User: The target is ribosome association toxin RatA from Serratia.

Target sequence: MQHAQLNVEGVKNKSKAVEVNRWITIGKPALELQRLWCDPHTLPLIMSHFAKVDILNERESSWMVEDMLSQKWYWQNRITELQPGIAIYWQSLQGADLPNEGSLLFREAPAAKGTELSLRVIFEPPGGEMGKKIADWLNVVPKEIVSKALHRFKSLAETGEIPRVSPQPVGADRAKKEA

Starting minibinder: HELSWEEAFESLDDEEKRAIERLFEALENGDANVPDATVETAESAHRELVKRGQHAFSFFIYPLILSYKLLKESKQ

Co-folded model of the target and the binder:
């Protein structure tokens, strides 16, 4: 069944949202890096430590996170704007278990050292109210996950390889996603 | 039946709360020396939250544990 008609929604409650900003410098031209990022194999590889990603078409991807007890969280993202060699913007679609949006910006690095990639992810945590202590925790935890993805992307871009992925989710996700 | 995140955290026993706090502190400080028993206690808290139906907060605990394991890998 096709879901091509869901609307983008992104993050609805900005006051509840958590923002992660990470950057990395990669010794390749911006257009080359943007094309690599958009390659259907890239996101599934670089995010595999955290999520199973399937690229559905040139603008849409599906995301699933499975925790240690096989709880599953699903959302879809759509690229809302692509500026060649400059930027990619996206938003999650209606019904996301983890509403999110963000951007990947490409800027020339100083001293001809390649391209600086700046990744900004904003997400709306599920569930009810949280106090300042837990909100502060949410500003820390996603950074390692995002940094790992960026370092994997740098390795892919500069060497053509990334380290072997962590153990894959159990096979049920293949059957459930295709049904 | 689903508690707020604050209520879910406060519903854990003291050992579980301390384990979660210890992992957060480890991430803040780049400290890869959290005892394995402390990590196991945080994993037990995750299981308990899932059993209780606290899915939102249990979802947060999973990335906390994952992030610590990634930090530990990076220090090897």

Model: All structures and binding effects discussed here are model predictions, with no experiment behind them.

User: The first step changes the binder's I to A at position 20, L to V at 70 and L to F at 71. What happens?

Model: The modelled interface deteriorates. In binder helix 2, A20 still touches the target's W137. In helix 4, L70 lies against the target's H49, I145 and K148, whereas V70 reaches only K148, and F71 loses a faint contact with target E144. Shorter side chains may leave gaps, though the changes can't be judged separately.

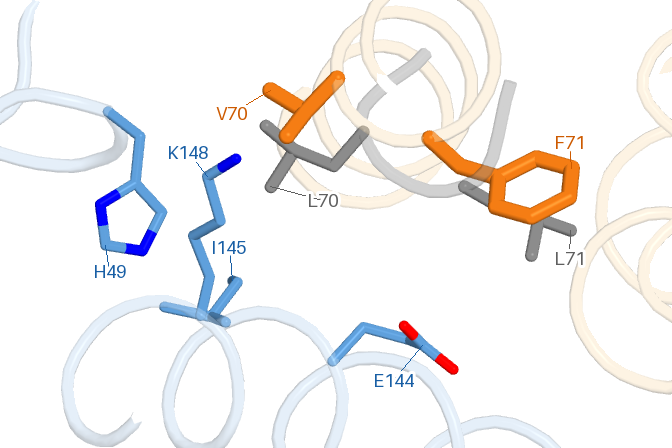
L to V at 70 and L to F at 71 near target H49, E144, I145 and K148, with old side chains gray, new ones orange and target residues blue. Each close-up shows one of several predicted models, with close polar atoms joined by dashes; the text goes by what most predictions agree on, which may be fewer bonds.

User: What about F to Y at position 24, F to N at 60 and Y to H at 62?

Model: They are expected to hurt badly, and the binder can't be placed reliably. Originally, binder F24 and F60 both meet the target's W137, F60 also covers its L138 and V141, and Y62 rests on its V65, D67 and M68. Added polarity probably suits these largely greasy surfaces poorly.

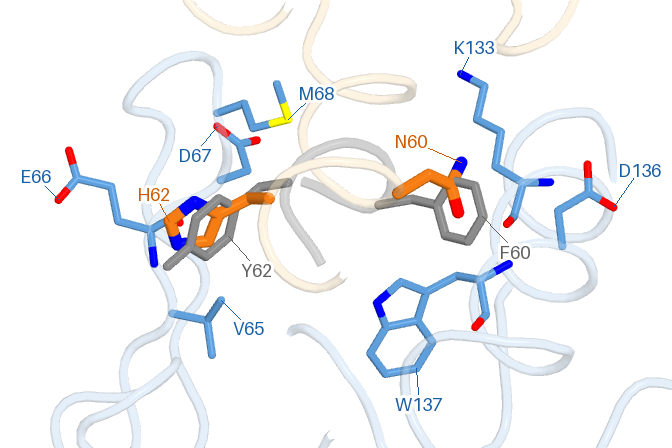
F to N at 60 and Y to H at 62, with target V65, D67, M68 and W137.

User: And E to D at position 43, F to L at 59 and L to F at 71?

Model: This set comes out far behind in the prediction. In binder helix 3, the shorter D43 loses the target's M68, and F71 again finds no lasting partner. L59 keeps the target's V65 and W73 and adds its P126, so the contacts don't fully explain so large a drop.

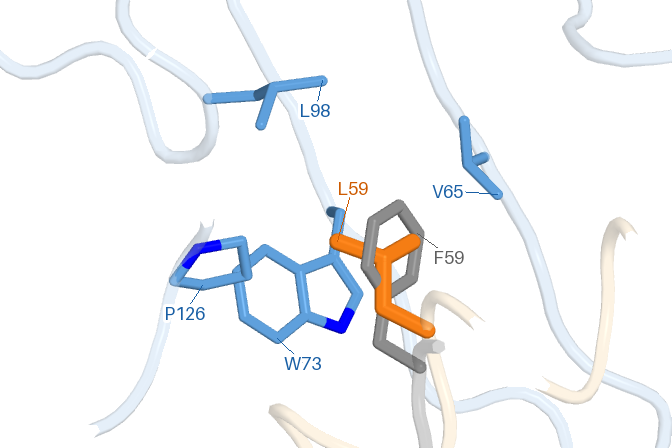
F to L at 59 beside target V65, W73 and P126.

User: Suppose we change F to D at position 59, F to Q at 60 and S to G at 67.

Model: That is predicted to destabilize the complex severely, leaving no trustworthy binding arrangement. Both rings that cover hydrophobic target surface give way to polar groups. Glycine also lacks the hydroxyl of binder S67, which hydrogen-bonds to the backbone of target V141, and it tends to weaken helices. Any of these could contribute.

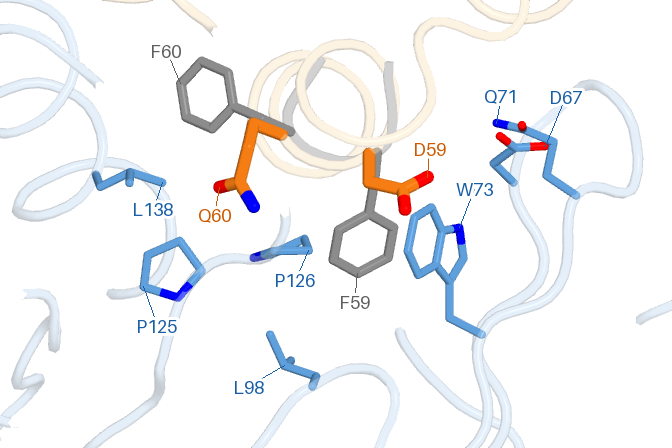
F to D at 59 and F to Q at 60, laid onto the earlier pose near target W73, P126 and L138.

User: How does W to P at position 5 do alone?

Model: It is computed to be unfavorable. W5, in binder helix 1, spreads over the target's P125, P126, M130, I134 and L138 and hydrogen-bonds to the backbone at P126 and E129. Proline touches only target G127 and M130, and several contacts from binder helices 3 and 4 disappear too. The large indole seems to anchor the binder against this loop.

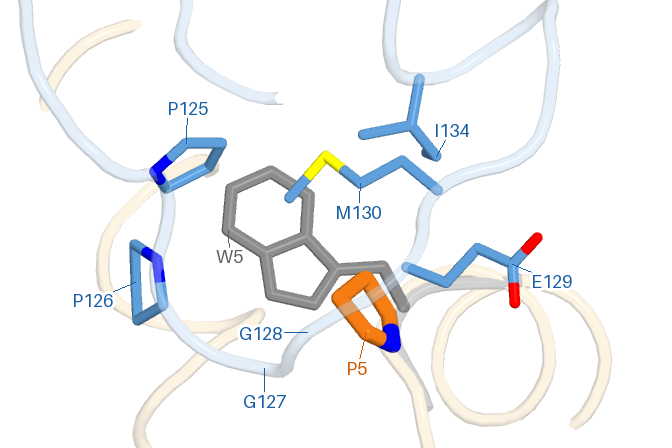
W to P at 5 beside target residues P125 to M130 and I134.

User: Next are E to A at position 21, F to V at 60 and L to M at 71.

Model: The modelled interface deteriorates sharply. Binder A21 keeps touching the target's W137 but loses the salt bridge to its K133. V60 holds on to target L138 while letting go of W137 and V141. M71 skims target E144 much as leucine does, so the lost charge and ring are the likelier causes.

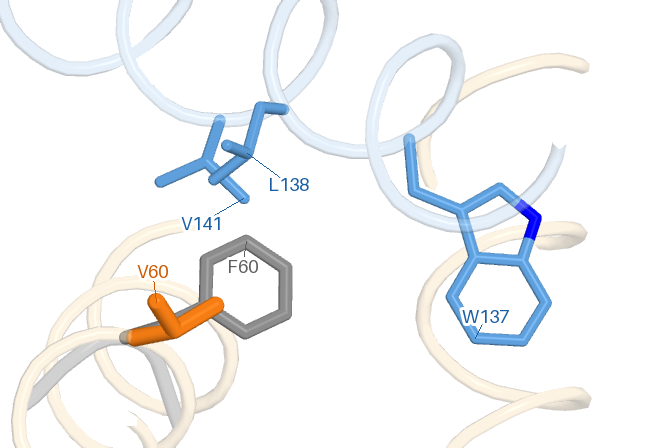
F to V at 60 with target W137, L138 and V141.

User: What if the only change is F to Y at position 60?

Model: It is expected to hurt. Binder Y60 gains hydrogen bonds to the target backbone at W137 and L138 and still contacts L138 and V141, but no longer nestles against W137. Presumably the new bonds don't repay that loss and the cost of pulling a hydroxyl out of water.

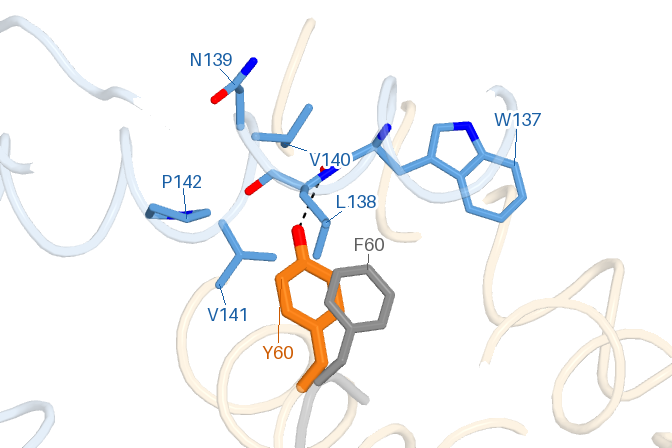
F to Y at 60 among target residues W137 to P142.

User: How about I to L at position 20, L to F at 64 and L to P at 70?

Model: These are computed to be highly unfavorable, and no dependable pose emerges. All are interface positions: binder I20 meets the target's W137, L64 its V141, and L70 its H49, I145 and K148. Proline cannot donate a helical backbone hydrogen bond, so distortion of helix 4 is a plausible cause, though untested alone.

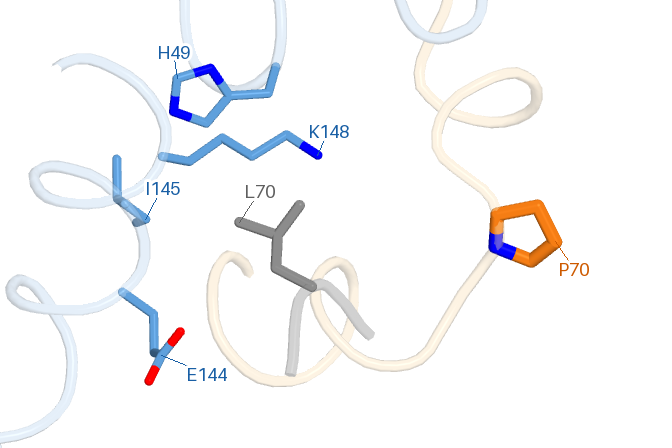
L to P at 70, laid onto the earlier pose near target H49, E144, I145 and K148.

User: And I to Y at position 65?

Model: It comes out behind in the prediction. I65, in binder helix 4, only grazes the target's M68, and tyrosine makes fuller contact there. The contacts don't account for the decline.

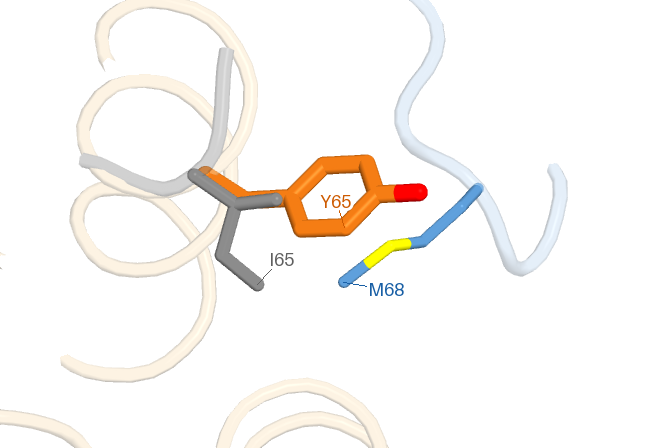
I to Y at 65 next to target M68.

User: What does L to V at position 66 do?

Model: The change is predicted to destabilize the complex. Binder L66 reaches the target's F50 and I145, while valine merely brushes its H49. Other contacts go as well, including binder F60 with target V141. Leucine's extra length appears necessary to reach this hydrophobic spot.

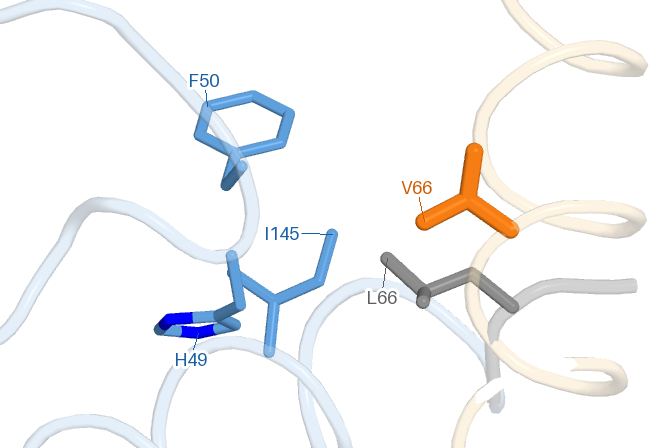
L to V at 66 with target H49, F50 and I145.

User: Now take E to K at position 40, A to G at 56 and K to R at 69.

Model: The prediction is essentially unchanged, so the working design stays. Binder positions 40 and 69 have no lasting target contact before or after. G56 only skims the target's P126 and G127, where alanine sits against P126, and binder I65 settles closer to target M68. The effects may be small or may cancel.

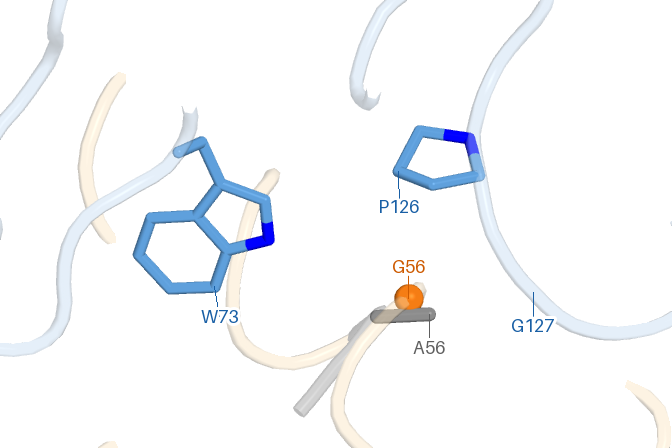
A to G at 56 near target W73, P126 and G127.

User: What about F to V at position 24?

Model: The modelled interface improves, and V24 enters the working design. Like phenylalanine, this helix 2 valine contacts the target's W137. Nothing new forms, and binder F59 even loses target V65, so the contacts don't explain the gain. A compact side chain may simply fit better beside a tryptophan that several binder residues share.

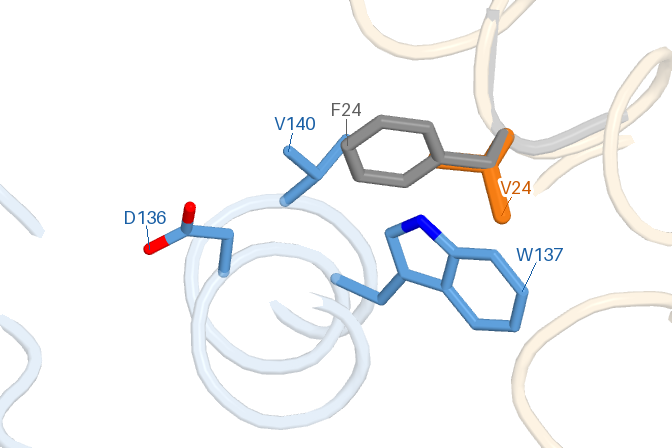
F to V at 24 with target D136, W137 and V140.

User: With V24 in place, what follows from K to Q at position 17?

Model: The computed effect is neutral, and the change isn't kept. Neither side chain at this helix 2 position engages the target consistently, which probably makes the charge dispensable.

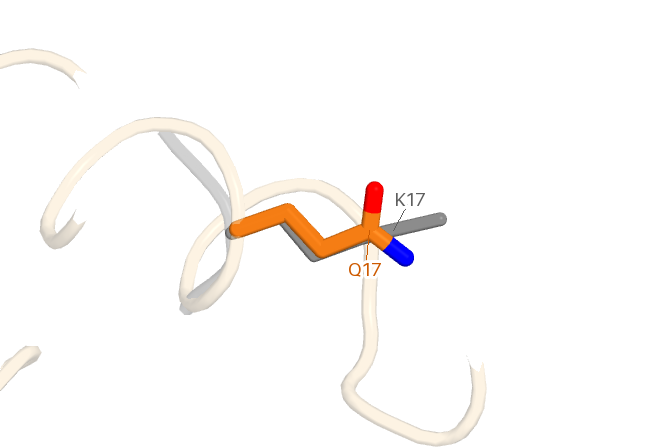
K to Q at 17, with no target residue near enough to draw.

User: And L to Y at position 27, L to Y at 70 and S to K at 74?

Model: Together they are expected to hurt greatly, and the binder's placement becomes uncertain. In the working design, L27 lies against the target's V140 and V141, L70 against its H49, I145 and K148, and S74 has no regular partner. Bulky tyrosines may crowd sites that leucine fits.

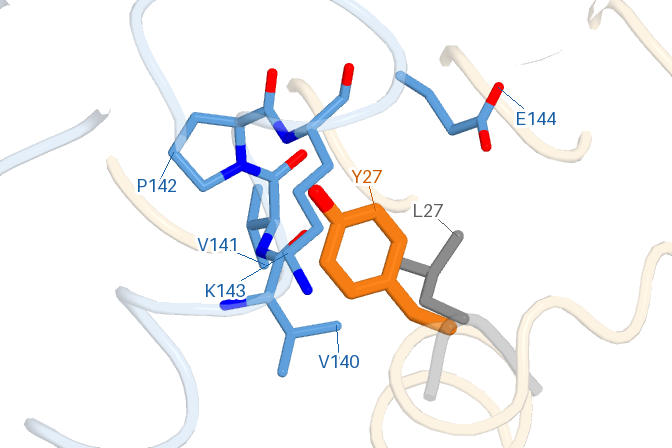
L to Y at 27, laid onto the earlier pose beside target residues V140 to E144.

User: How do E to L at position 21, L to H at 66 and L to Q at 70 fare?

Model: They fall far behind in the prediction. Binder L21 keeps the target's W137 but cannot form the salt bridge with its K133. H66 trades target F50 and I145 for a hydrogen bond to the H49 backbone, and Q70 only brushes target K148. Binder S58 and S67 lose their hydrogen bonds too. The new bond seems poor compensation for so much lost contact.

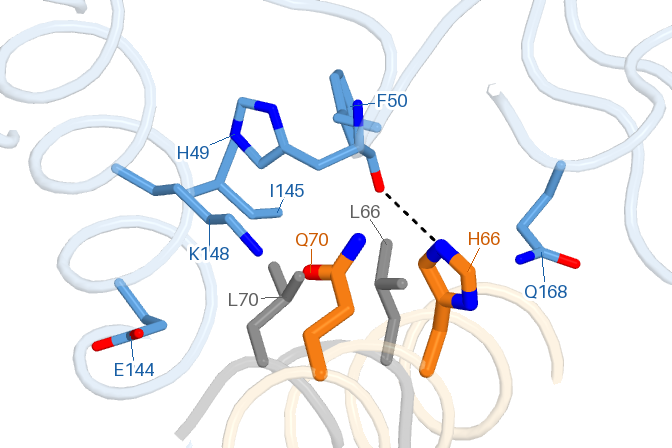
L to H at 66 and L to Q at 70 near target H49, F50, I145 and K148.

User: Consider T to A at position 41, Y to F at 62 and P to V at 63.

Model: This combination is predicted to stabilize the complex, and all three join the working design. Binder position 41 stays clear of the target, and F62 keeps tyrosine's contacts with target V65, D67 and M68. V63 lightly touches the target's V141 and I145, as proline does, and now also its F50. Binder F59 regains target V65, while L27 loses target V140 and S58 its hydrogen bond to target Q71. Removing a proline may steady helix 4, and shedding a hydroxyl may ease burial, but no change can be credited individually.

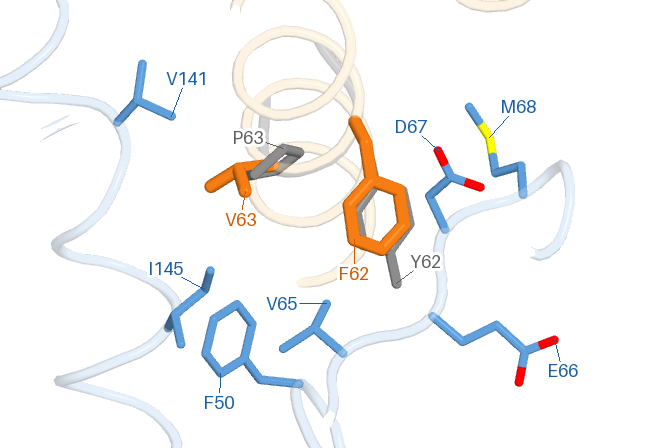
Y to F at 62 and P to V at 63 with target F50, V65, D67, M68, V141 and I145.

User: From there, what about S to T at position 4, R to Q at 47 and L to F at 70?

Model: The set is computed to be unfavorable. Binder T4, in a loop, makes firmer contact with the target's E129, and Q47 keeps its L69. F70 retains target H49, I145 and K148 but loses E144, and binder E73 loses its salt bridge to K148. The ring may disturb this end of the interface, although it isn't changed alone.

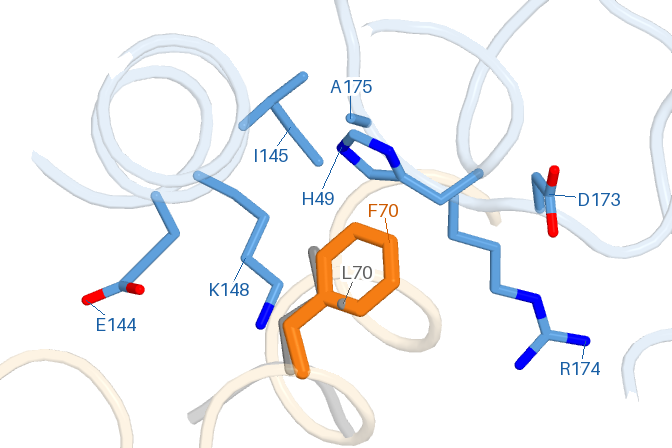
L to F at 70 among target H49, E144, I145 and K148.

User: And S to H at position 4, F to S at 59 and E to Y at 73?

Model: The modelled interface deteriorates markedly, and the binder shifts position. H4 loses a faint contact with the target's E129, and binder Y73 gives up the salt bridge to target K148. Where F59 covers the target's V65, W73 and P126, serine just grazes W73. Binder W5 also loses its backbone bond to target E129. Losing both a hydrophobic anchor and a charge pair could explain the movement.

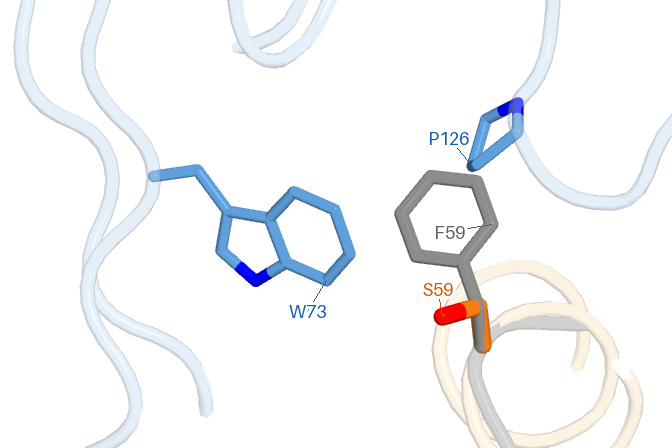
F to S at 59 near target W73 and P126, with the old binder laid onto the new pose.

User: Which design is best overall, and what does this target want?

Model: The best design carries F to V at position 24, T to A at 41, Y to F at 62 and P to V at 63. It comes out far ahead of the start in the prediction, with a confidently modelled interface.

Final sequence: HELSWEEAFESLDDEEKRAIERLVEALENGDANVPDATVEAAESAHRELVKRGQHAFSFFIFVLILSYKLLKESKQ

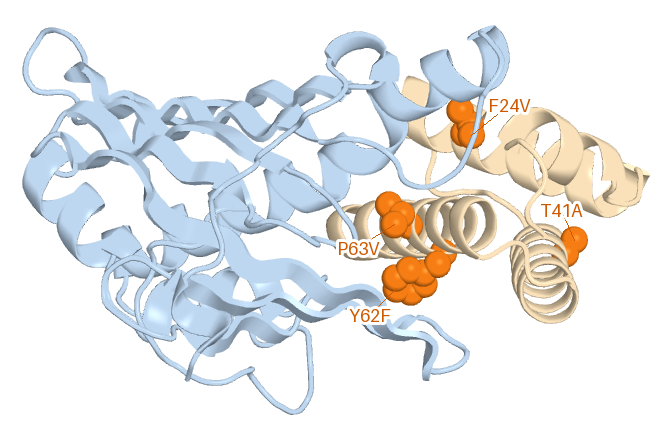
The final complex, with the target pale blue, the binder pale orange and side chains that differ from the start as orange spheres.

The predictions favor a mostly hydrophobic interface with closely fitted side chains. Single changes support a large W at binder position 5 against the target loop around P126, F at 60 against target W137, L138 and V141, and L at 66 reaching target F50 and I145. They also favor compact V over F at 24, beside target W137, and I over Y at 65.

Evidence from combined changes is less certain. It supports F at binder position 59 on target V65 and W73, F at 62 on target M68, V at 63, and L at 70 against target H49 and I145. It also favors keeping binder E21 and E73 for salt bridges with target K133 and K148.

The predictions argue against shortening the hydrophobic anchors or making them polar, even for a new hydrogen bond, and against proline at position 5 or within helix 4.